Design review of a minibinder against RadC

The target is the DNA repair protein RadC from Prevotellaceae, possibly a single domain of it.

Target sequence: MQNLTITDWAAEDRPRERLERLGPEALSNAELLAILIGSGTPEMSAVELMKVVLASCHNNLNSLGKLTVKDLERFKGIGPAKAVTILAACELGRRRAREKAEEREDFRSAAAVYNYMHPRLQDLDVEEFHILLMNQHFKLIKEVRISHGGITETAVDIRVIMRETLLNNATVMAACHNHPSGNTSPSRQDDKLTERIRKACEIMRVYFLDHVIITDGAYYSYREQGRL

Starting binder sequence: MSSSAFDSPADRAFARELQRLFARYYESRDGERLVRQVEEAVRRNAGNPDWKEVLADVLVDYLFDPDFDPELVRRLRRLIKQ

Every structure and outcome here is a prediction, and none rests on a measurement.

In silico, swapping A56I and V60W into the starting binder, the initial template, should sharply lower affinity. Both positions sit on binder helix 3, where A56 rests against target L166 and L167, and V60 against target R159, M162 and R163. The variant has no reliable bound pose. Crowding is a likely cause, though neither swap can be blamed alone.

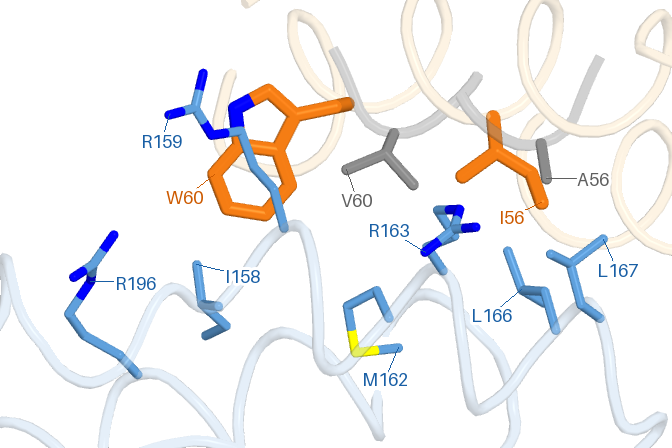
Binder swaps A56I and V60W near target M162, R163, L166 and L167, with old side chains gray, new ones orange and target residues blue. Dashes in these pictures mark polar contacts in a single prediction; only those that persist from model to model count as bonds in the text.

For R74W, the model expects binding to hold about level. On helix 4, R74 touches target I203, M204 and R205 and hydrogen-bonds to the I203 backbone, while tryptophan keeps only the R205 contact. Relief of repulsion between the arginines may offset those losses. The template stays unchanged.

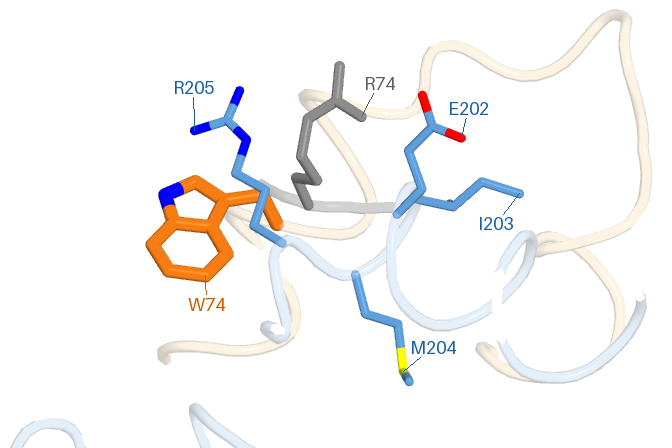
Binder swap R74W beside target I203, M204 and R205.

Once V60Y and K81N are made, the predicted interaction is severely undermined. In the template, V60 sits among target R159, M162 and R163, and K81 on helix 4 meets target N169. No convincing complex emerges, perhaps because tyrosine is too bulky, although K81N may contribute.

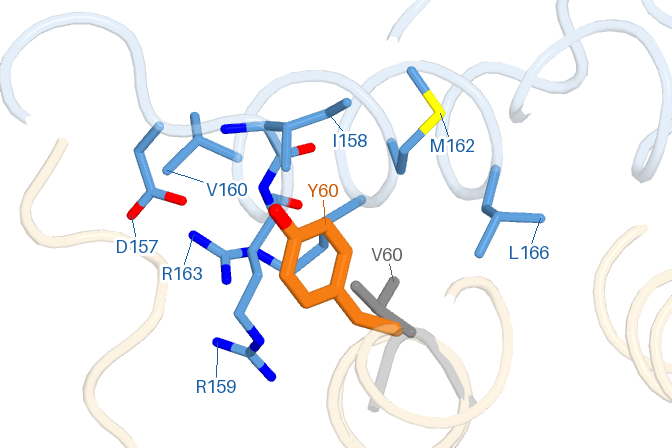
Binder swap V60Y, overlaid on the template's pose, near target R159, M162 and R163.

If D61E is applied, binding is expected to stay roughly flat. Either acid forms a salt bridge from helix 3 to target R159, suggesting that the pairing tolerates extra length. The template keeps D61.

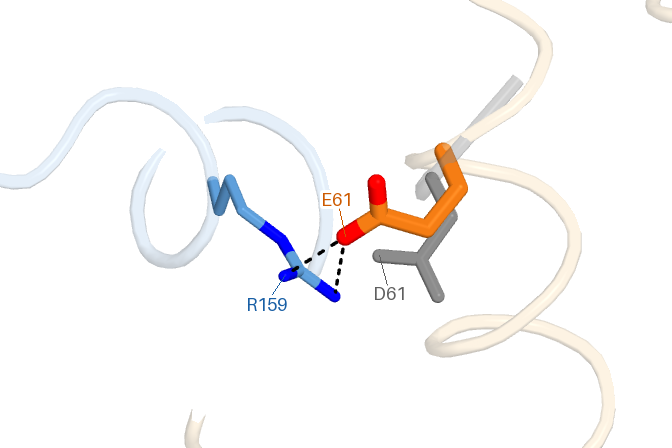
Binder swap D61E beside target R159.

V60I makes predicted binding little different. Isoleucine keeps valine's contacts with target R159, M162 and R163 and also reaches L166. One more carbon apparently fits without adding much, so V60 stays.

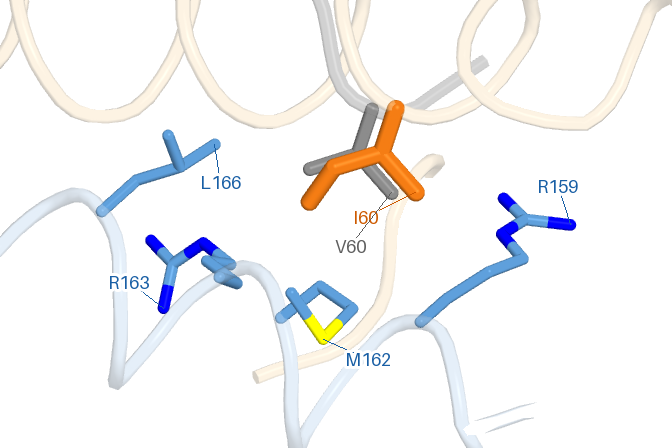
Binder swap V60I among target R159, M162, R163 and L166.

In silico, S2D with L63V should lower affinity. Binder S2, in a loop, only grazes target R163, whereas L63 on helix 3 lies against the hydrophobic target residues M162, I203 and M204. The variant cannot be placed with confidence. Valine may be too short for that patch, but its effect is not separated from that of S2D.

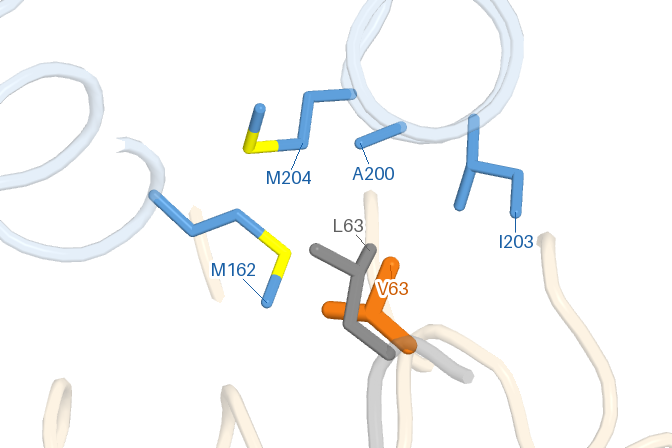
Binder swap L63V near target M162, I203 and M204.

For L59I with R77G, the model expects binding to rise. On helix 3, isoleucine settles against target L166, which leucine only brushes. On helix 4, glycine gives up arginine's hydrogen bonds to the backbone of target A170 and M204 and nearly all its contact with L166, while binder V73 gains contact with target M204. Removing the long arginine may let the hydrophobic surfaces fit better, though credit belongs to the pair. Both swaps enter the template.

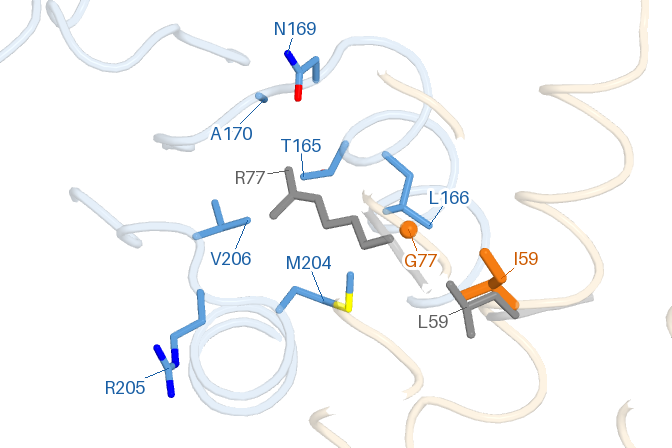
Binder swaps L59I and R77G near target L166, A170 and M204.

Once V60S is made, the computed interaction is greatly weakened. Valine's packing against target R159, M162 and R163 gives way to an uncertain pose. Small, polar serine probably cannot cover the methionine and the nonpolar stems of the arginines.

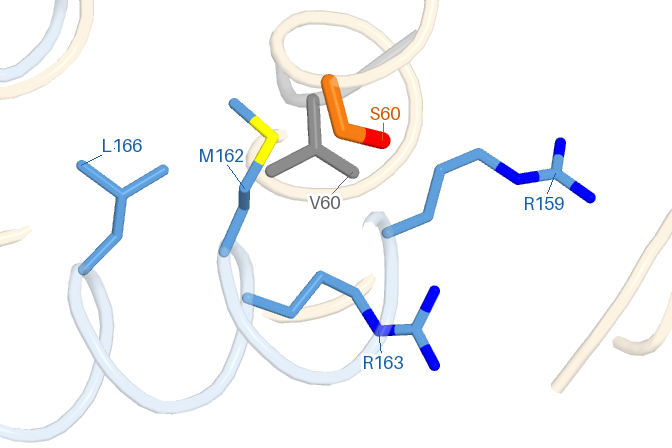
Binder swap V60S among target R159, M162 and R163.

If F64V and I80M are applied, predicted binding goes down steeply. Binder F64, in the loop after helix 3, covers target I158, A200 and I203, while I80 on helix 4 lies against target L166 and L167. The model finds no dependable complex. Losing the broad ring, replacing a branched side chain with a flexible one, or both could be responsible.

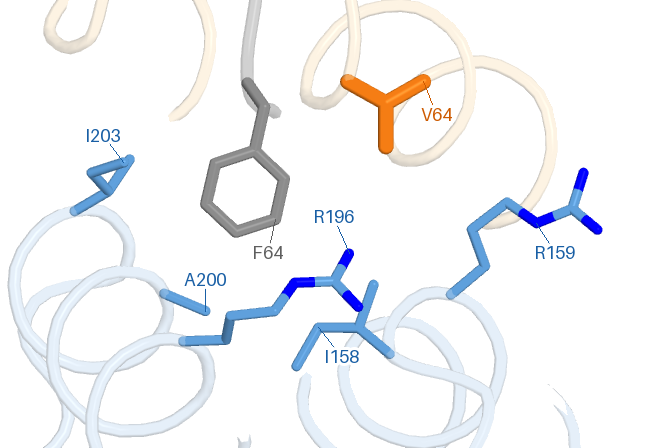
Binder swap F64V near target I158, A200 and I203.

K52L makes modelled binding weaker. Lysine and leucine alike only skim target L167 from helix 3, and binder R74 gains contact with target I203. These contacts do not explain the decline.

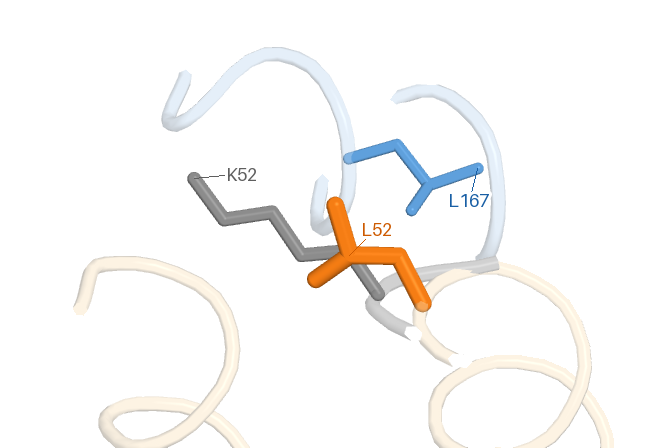
Binder swap K52L beside target L167.

In silico, R74W on the template carrying L59I and R77G should raise affinity. Tryptophan loses the hydrogen bond to the backbone of target I203, but removes a positive charge near R205 and keeps contact with both M204 and R205. In the starting binder, the same swap loses target M204, which may be why it helps only here. A neutral swap can thus be worth retesting after its surroundings change. W74 joins the template.

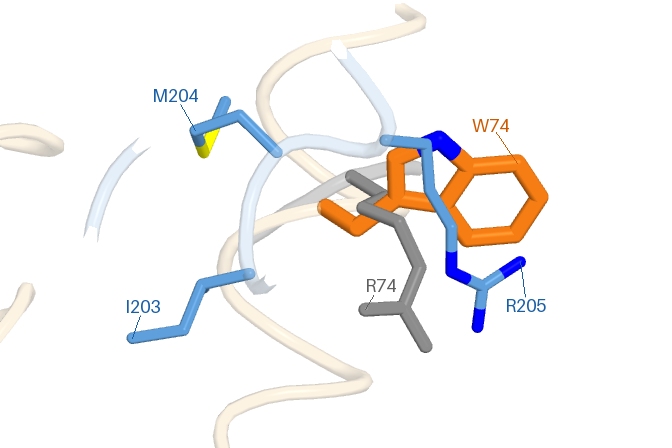
Binder swap R74W near target I203, M204 and R205.

For P70V with W74D, the model expects binding to fall a long way. On helix 4, P70 touches target I203 and W74 covers target M204 and R205, but the variant has no trustworthy pose. Although aspartate could in principle pair with that arginine, it offers little packing surface, and replacing proline may also disturb the start of the helix.

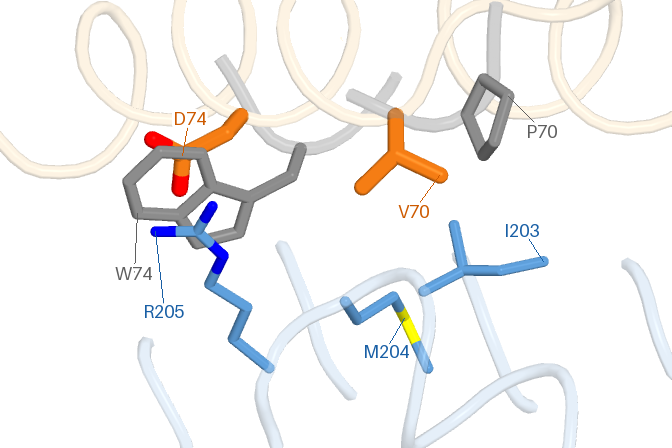
Binder swaps P70V and W74D near target I203, M204 and R205.

Once K81L is made, the predicted interaction is weakened. Both side chains touch target N169, so the contacts offer no clear cause. Lysine may simply suit this polar neighbor better.

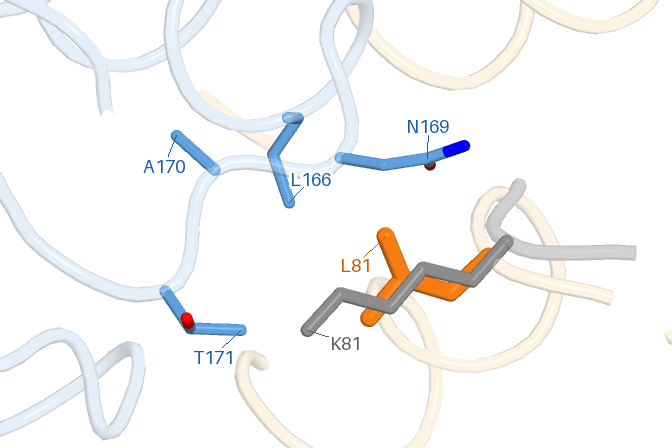
Binder swap K81L near target L166, N169 and A170.

If Y26K is applied, binding is expected to drop sharply. Neither residue makes lasting contact with the target from this helix 1 position, yet the interface shifts. Binder L63 loses target M204, and binder F64 trades target R196 and A200 for R159. Binder I59 and F68 pick up target L166 and I203, respectively. The tyrosine plausibly supports the fold that positions the binding face.

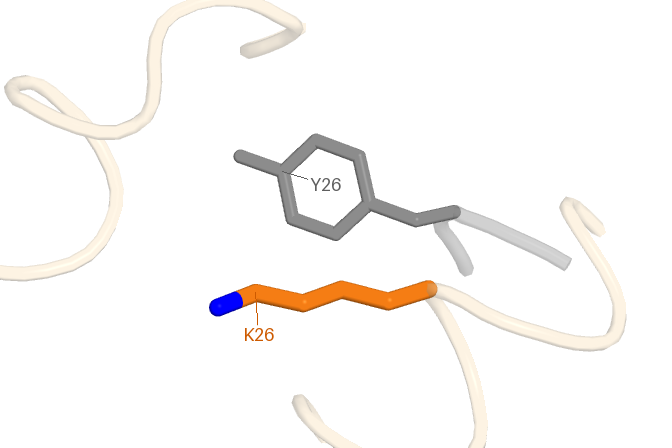
Binder swap Y26K, with no target residue near enough to draw.

A56V leaves computed binding about the same. Alanine touches only target L167 in this template, and valine adds R163 and L166. Meanwhile, binder V73 loses target I203 and binder K81 loses target N169, which may cancel the gain. The template keeps A56.

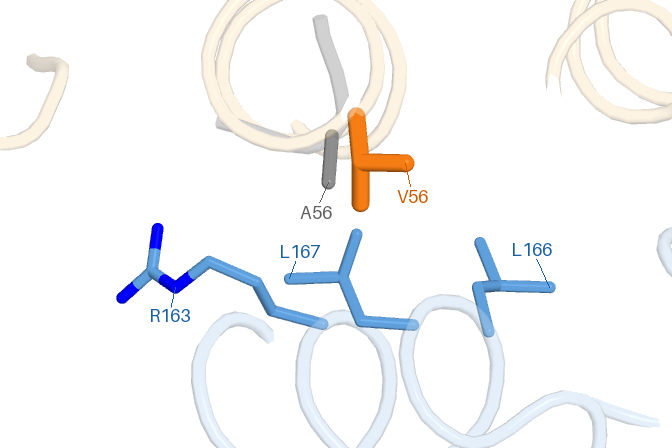
Binder swap A56V near target R163, L166 and L167.

In silico, I80L should greatly lower affinity. Leucine keeps target L166 but loses L167. Farther away, binder L63 loses target M204, binder F64 moves from target R196 and A200 to R159, and binder F68 meets target I203, much as with Y26K. Since the two side chains are isomers, isoleucine's shape seems to help seat the whole binder.

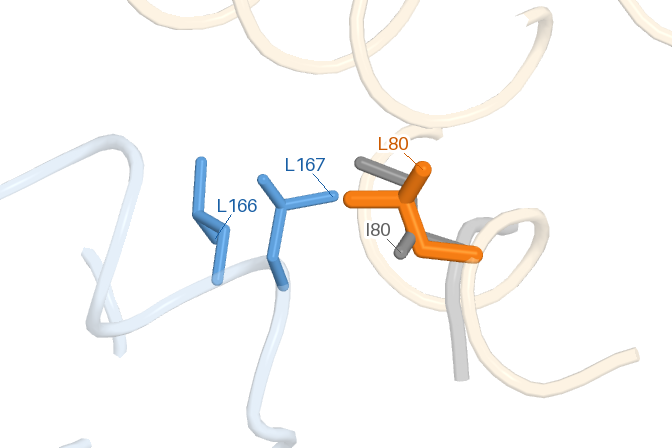
Binder swap I80L beside target L166 and L167.

For A56W with V60I, the model expects binding to fall steeply. Position 56 leaves target L167 for M162, R163, L166 and M204, while position 60 keeps only target R159. Binder E53 loses target L167 and binder L63 loses target M162, although binder D57 gains a backbone hydrogen bond with target R159. Because V60I alone is neutral in the starting binder, the likelier cause is tryptophan forcing helix 3 out of place.

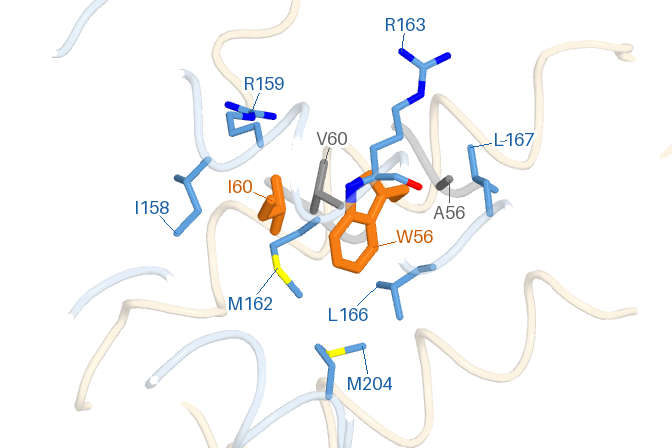
Binder swaps A56W and V60I near target R159, M162, R163 and L166.

The best design carries L59I, R74W and R77G, and is predicted to bind far better than the starting binder, with a confidently modelled interface.

Final binder sequence: MSSSAFDSPADRAFARELQRLFARYYESRDGERLVRQVEEAVRRNAGNPDWKEVLADVIVDYLFDPDFDPELVWRLGRLIKQ

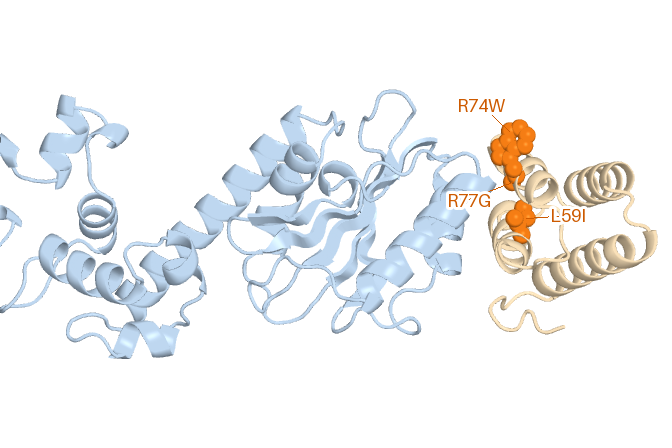
The final complex, with the target pale blue, the binder pale orange and the swaps L59I, R74W and R77G as orange spheres.

The predictions favor a closely fitted hydrophobic face over target I158, M162, L166, L167, I203 and M204. On the binder, that means a small residue at 56 (alanine or valine), valine or isoleucine at 60, and isoleucine at 80, with L63 and F64 retained. Binder P70, V73 and W74 cover target I203 to R205, and the tryptophan is favored once I59 and G77 are present. Around this face, binder acids meet target arginines: D57 pairs with R163, aspartate or glutamate at 61 with R159, and E71 with R205. Binder E53 and K81 rest against target L167 and N169, respectively.

The predictions disfavor serine at binder position 60, leucine at 52, 80 or 81, and lysine in place of Y26, even though that residue lies off the interface. On the less direct evidence of paired swaps, they also argue against aromatic bulk at 56 or 60, shrinking L63 or F64, and combining P70V with W74D. Overall, they reward side chains that fit without unseating the rest of the binder.